Scientist: The target is a putative pterin-4-alpha-carbinolamine dehydratase: MNRLSASERQAALRELPGWLELEEREAIGRSYQFKDFSEAFGFMTRVALAAEKADHHPEWRNVYRTVDVVLTTHDAGGVTERDVKLAKAMDAIAERCGAR

The starting design is a nanobody: QWQLVESGGGLVQAGGSLRLSCTASGRTFGIKAMGWYRQTAGNEREWVAYIERDGDTDYADSVKGRFTISRDNAKNTVYLQMNSLKPEDTAVYYCAAYLFSLRWGPGRGGVLSWGQGTPVTVSS

Computed backbone of the complex, before any changes:
Amino acid sequence: MNRLSASERQAALRELPGWLELEEREAIGRSYQFKDFSEAFGFMTRVALAAEKADHHPEWRNVYRTVDVVLTTHDAGGVTERDVKLAKAMDAIAERCGAR
Amino acid sequence: QWQLVESGGGLVQAGGSLRLSCTASGRTFGIKAMGWYRQTAGNEREWVAYIERDGDTDYADSVKGRFTISRDNAKNTVYLQMNSLKPEDTAVYYCAAYLFSLRWGPGRGGVLSWGQGTPVTVSS
């Protein structure tokens, strides 16, 4: 999977309104806020299944009802379509879990 | 996309005060925290203070009790009030915006942007 060009990344991010590019690395990120820990963990559980099926996994952390996510493709040294596709799946799952 | 603009630096005598400001413009929706770093010639940037979107603050030990960080949500502006200034506070002060909360430490995850820096000189 090839690293997206700057224009390709910008086009993808227009469809991902909660996601931003990070300054210090070739990655995109988003912070999700849920009602409580149960919803945050449910979100992570559903994302874990999607990530395993896609063979592409996020860098993430959870503290209480907050889940912070970074997506990048290490083998490509940057953001690829795999990251964009997983980000879209995460947004869809988060919406069903009541995320902000 | 979006910008950070610092102001308020200058020359001040030891014991004096300065107030720095940093205004974020553009696409600011994703910012969870903002903060200040400072850098002297030949050294790494040193964390000074941060403020979360919800108002929680924290400070480096070297400035605690002398510096206060605050925010004006209506203006998308963060302030650093620096009192009882010492020559050791002489540095270029940089505003930073963060994608993630820094509540668990001033980590490296999620820096969205740095300002250009505003110099502060504290004379003896």

How does it sit?

Colleague: The structures and binding effects here are all computed, not measured. Numbering runs sequentially along each chain, without an antibody scheme.

The nanobody covers several target strands and a neighbouring loop, mostly with CDR3. Its L99 and F100 lie across the strands, with S101 and W104 also making contact, while its V111 and L112 follow the loop. CDR1 contributes R27 and K32. This design is our first reference.

Scientist: The first trial is F100H. The phenylalanine rests on target S31, D68 and V70. What happens?

Colleague: It underperforms in silico, with no reliable placement. Histidine is smaller and more polar, so it probably covers target V70 less well.

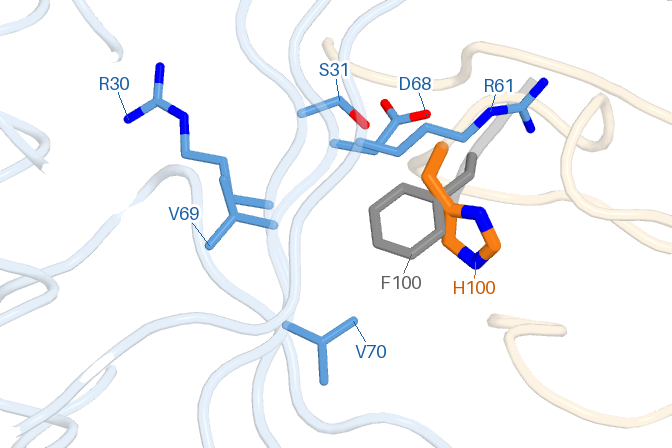
F100H near target S31, D68 and V70, with the old side chain gray, the new one orange and target residues blue. Only one of the repeated predictions is pictured each time, with dashes for its possible hydrogen bonds; the text goes by what most predictions agree on, which may be fewer bonds.

Scientist: What about G109E? That CDR3 glycine has no stable contact.

Colleague: Computed binding is essentially unchanged, so the reference stays. The glutamate only grazes target L22 and R25, apparently too lightly to matter.

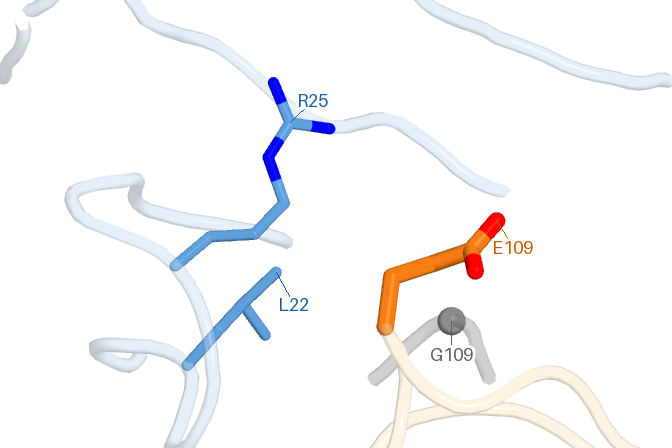
G109E beside target L22 and R25.

Scientist: And F100Y with V111Y? F100 lies on the strands, while V111 touches target E24 and shares a backbone hydrogen bond with target E23.

Colleague: The pair comes out behind in the prediction, and its pose is uncertain. Either the added hydroxyl at 100 or the bulk at 111 could be responsible.

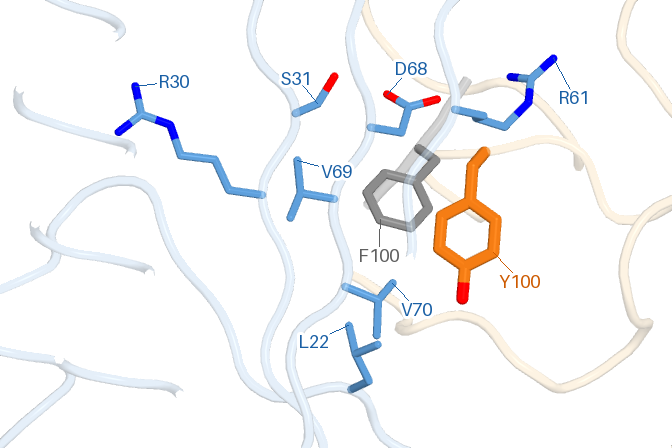
F100Y with target S31, D68 and V70.

Scientist: L99 nestles against target L22, G29 and R30. How does L99E fare?

Colleague: Computed binding goes down, and no convincing pose emerges. Burying a charge beside target L22 is probably costly, even with an arginine nearby.

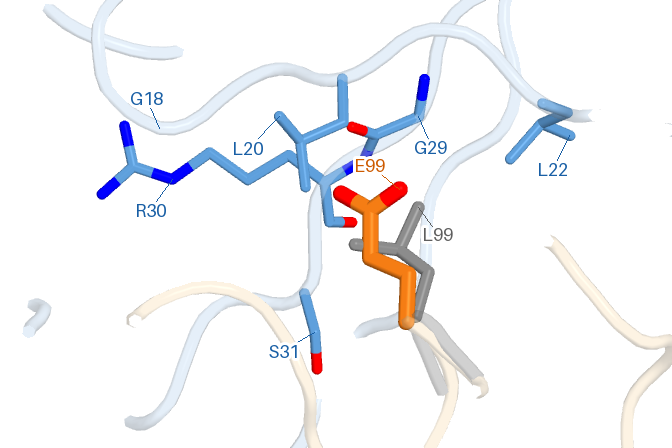
L99E laid onto the earlier pose, near target L22, G29 and R30.

Scientist: Then L99N, an uncharged residue against the same patch?

Colleague: It is also inferior by the score, without a settled placement. That suggests the trouble extends beyond charge to losing leucine's nonpolar shape.

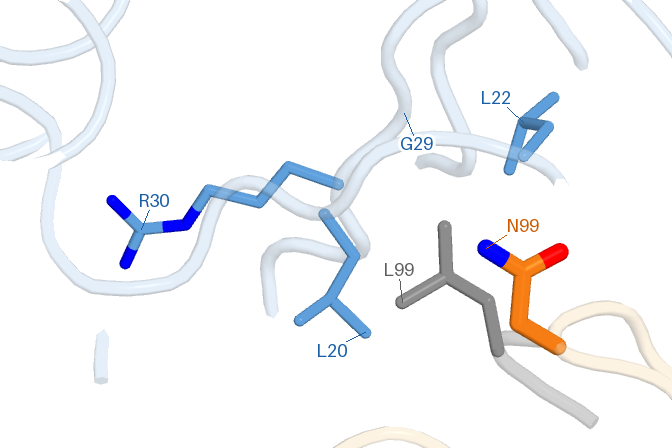
L99N beside target L22, G29 and R30.

Scientist: W104 leans on target V63. What does W104V do?

Colleague: That mutation is expected to reduce affinity. Its contacts cannot be assigned, but valine plausibly lacks the reach and broad face of tryptophan.

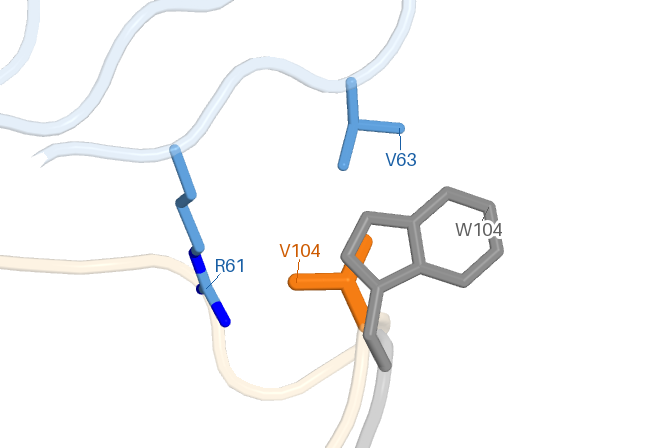
W104V near target R61 and V63.

Scientist: Take L99Q with S101E. L99 meets the patch around target G29, and S101 has a backbone hydrogen bond to target R61.

Colleague: Together they underperform in silico and yield no dependable pose. Another polar residue at 99 fits the earlier pattern, though neither mutation is isolated.

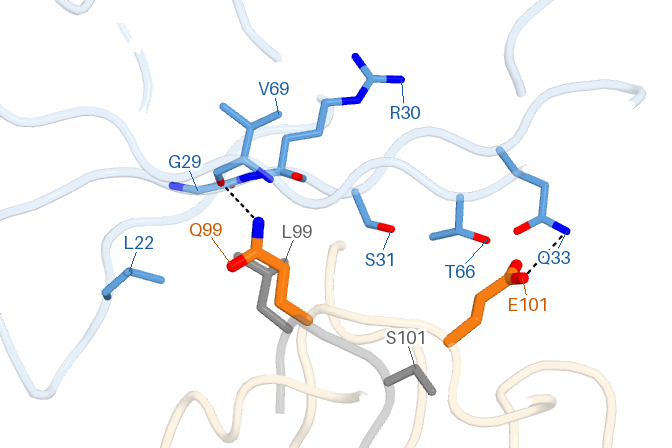
L99Q and S101E with target L22, G29, S31 and T66.

Scientist: How about R27H with S113D? R27 hydrogen-bonds to the backbone of target P17, and S113 in CDR3 brushes target E23.

Colleague: The prediction puts this behind the reference, with the placement unresolved. Histidine may be too short for that bond, or aspartate may repel target E23.

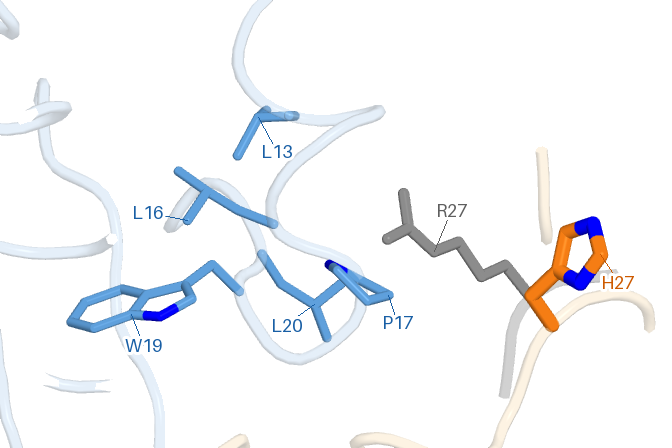
R27H near target L16, P17 and L20.

Scientist: Next are K32R and L112F. K32 touches target S31, and L112 sits against target L20.

Colleague: This outperforms the start in silico and becomes the reference. F112 keeps the target L20 contact, while R32 skims target S31, T66 and D68. Binder G110 gains a backbone hydrogen bond to target E24, and L99 loses target L22. The larger ring may cover the leucine better, but either mutation could be responsible.

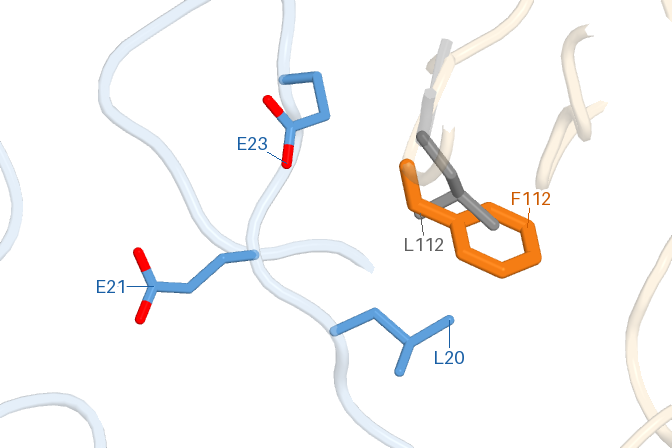
L112F beside target L20, E21 and E23.

Scientist: D56, in CDR2, has no lasting contact. What about D56S?

Colleague: Computed binding goes up, so it is carried forward. The serine makes no steady contact either. Elsewhere, F100 gains target G29 and R30, S101 gains a backbone hydrogen bond to target D68, and G110 loses its bond. Local contacts don't explain the gain, which may be indirect.

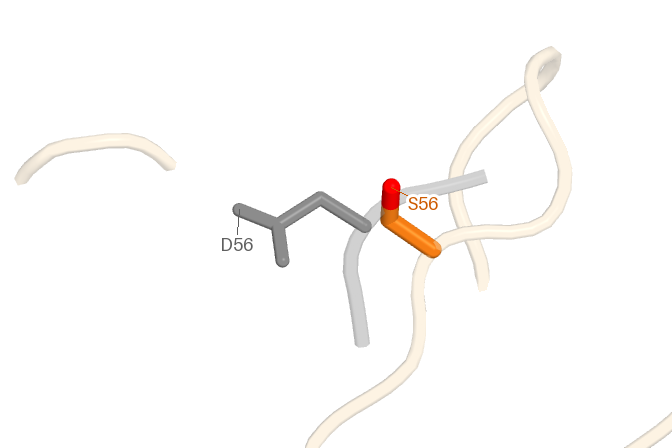
D56S, with no target residue close enough to draw.

Scientist: F100 now spans target L22, G29, R30, D68, V69 and V70. And F100D?

Colleague: Computed binding drops sharply, leaving no credible pose. Aspartate removes the ring and would put a negative charge near target D68, both probably costly.

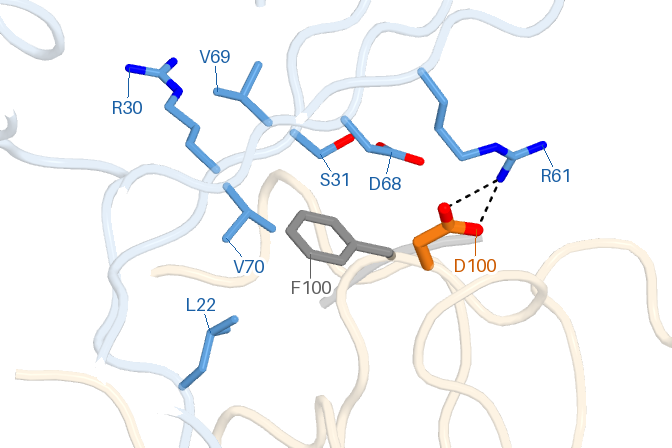
F100D among target L22, R30, D68 and V70.

Scientist: What about S101R, where serine has that backbone bond to target D68?

Colleague: It is far inferior by the score and cannot be placed reliably. Despite the opposite charge nearby, there may be too little room for arginine.

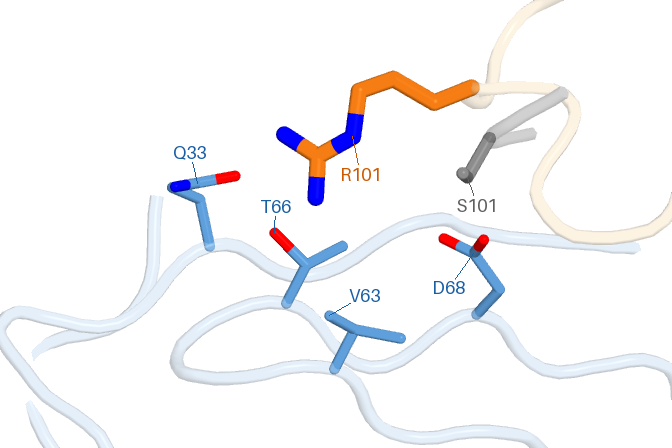
S101R laid onto the earlier pose, near target Q33, V63, T66 and D68.

Scientist: L99 currently rests on target G29. How does L99I compare?

Colleague: It comes out far behind in the prediction. Isoleucine touches target L20, L22 and G29, but the pose shifts. Binder R27 gains hydrogen bonds to the backbone of target L13 and L16, while binder R103 leaves target V63 and binder R108 leaves target R61. Branching nearer the backbone may disturb the fit, so shape seems to matter alongside hydrophobicity.

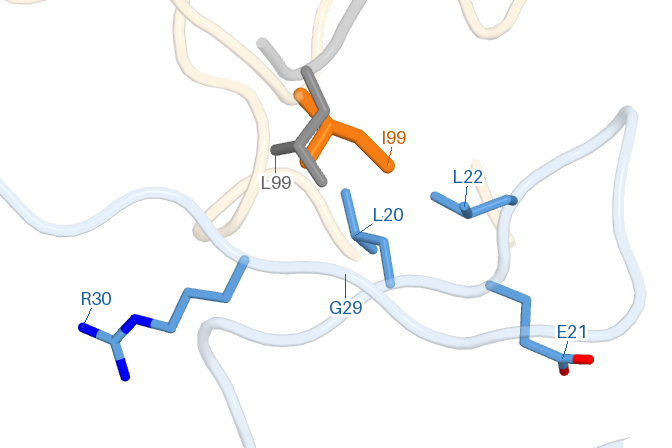
L99I with target L20, L22 and G29.

Scientist: And F112S, replacing the ring against target L20?

Colleague: That is expected to reduce affinity greatly, and no clear pose remains. Leucine and phenylalanine both offer a nonpolar surface that small, polar serine presumably cannot replace.

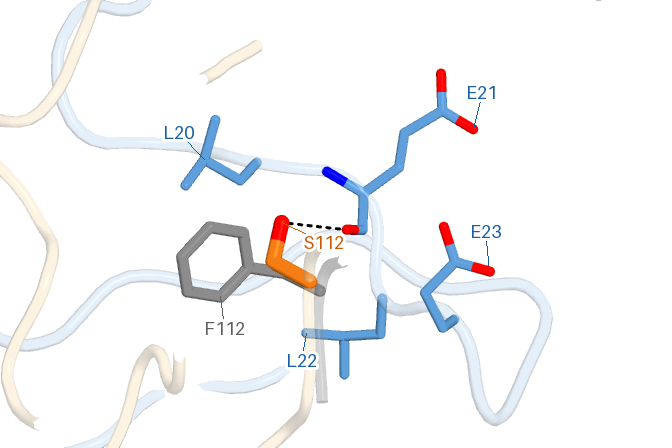
F112S near target L20, E21 and E23.

Scientist: G30, in the binder's CDR1, makes no consistent contact. What does G30Y do?

Colleague: It is superior by the score and becomes the reference. The tyrosine hydrogen-bonds to the backbone of target P17 and lies against target G18 and L20. Binder G110 and V111 also gain backbone hydrogen bonds to target E24. The ring probably fills space that glycine leaves empty.

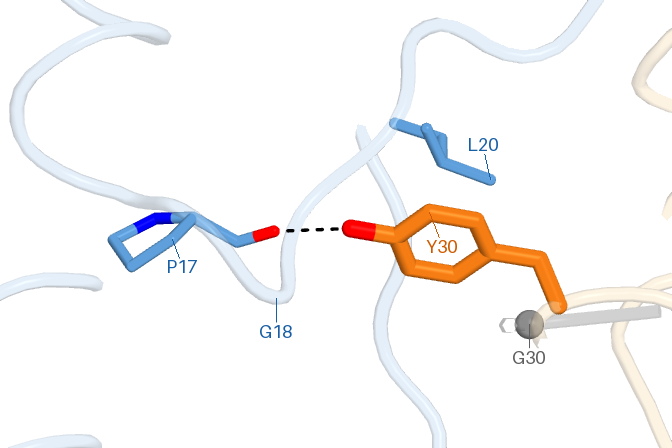
G30Y beside target P17, G18 and L20.

Scientist: Consider P106L with G109K, both in CDR3. P106 has no stable contact, and G109 just brushes target E24.

Colleague: The pair is expected to enhance affinity, and both are kept. L106 grazes target V70, and K109 grazes target L22, E24 and R25. L99 regains target L22, and W104 gains target E59 and W60. Meanwhile F100 loses target V69, R103 loses target V63, and S101 loses its bond to target D68. The loop may be resettling, but neither mutation can take the credit alone.

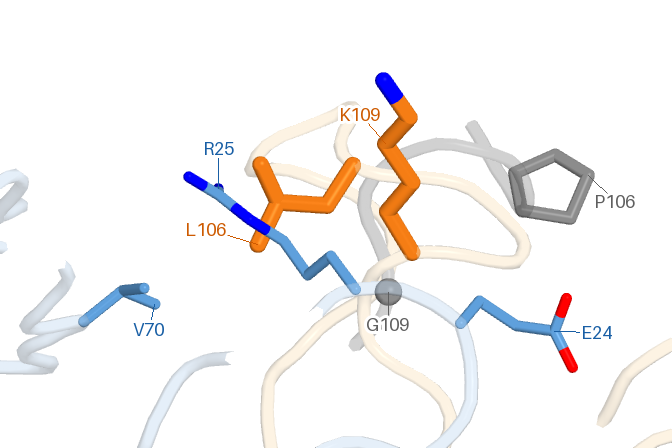
G109K and P106L near target E24, R25 and V70, with the old binder laid onto the new pose.

Scientist: What about Y30T with R32N? Y30 holds target P17, G18 and L20, and R32 now has a hydrogen bond to target S31 and a salt bridge with target D68.

Colleague: They underperform heavily in silico, with no trustworthy placement. The shorter side chains probably miss those partners, though their effects cannot be separated.

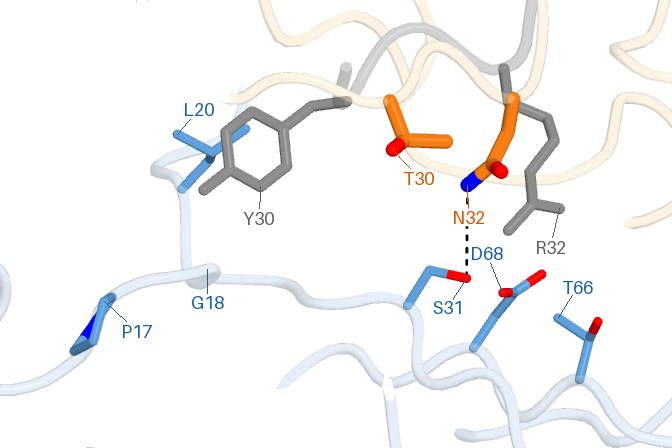
R32N and Y30T with target P17, L20, S31 and D68.

Scientist: Which design is best overall?

Colleague: The one carrying G30Y, K32R, D56S, P106L, G109K and L112F: QWQLVESGGGLVQAGGSLRLSCTASGRTFYIRAMGWYRQTAGNEREWVAYIERDGSTDYADSVKGRFTISRDNAKNTVYLQMNSLKPEDTAVYYCAAYLFSLRWGLGRKGVFSWGQGTPVTVSS

It comes out far ahead of the start in the prediction, with moderate confidence in its interface.

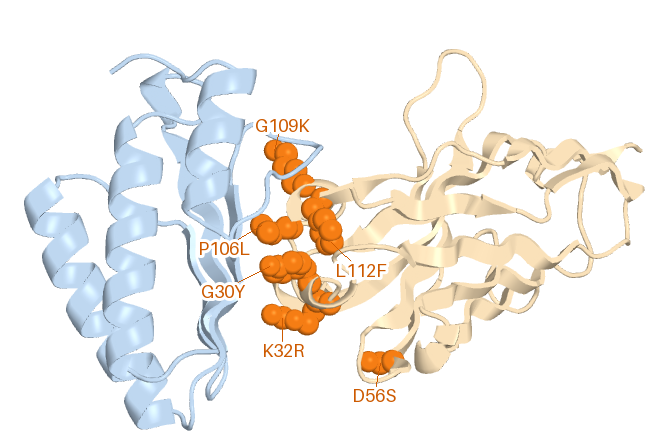
The final complex, with the target pale blue, the binder pale orange and side chains that differ from the start as orange spheres.

Scientist: So what does this target want from a binder?

Colleague: The predictions favor large nonpolar side chains on its strands: binder L99 over target G29 and nearby L22, F100 over target G29, D68 and V70, and W104 across target E59 to R61, D68 and V70. Around target L20, they favor aromatics at binder positions 30 and 112, alongside R27.

Polar contacts complete the modelled interface. Binder R32 pairs with target D68, binder R108 and framework W114 engage target E24, and V111 bonds backbone to backbone with target E23.

The predictions argue against polar residues or isoleucine at binder position 99, histidine or aspartate at 100, arginine at 101, and small side chains at 104 or 112. They also disfavor shortening 30 and 32 together.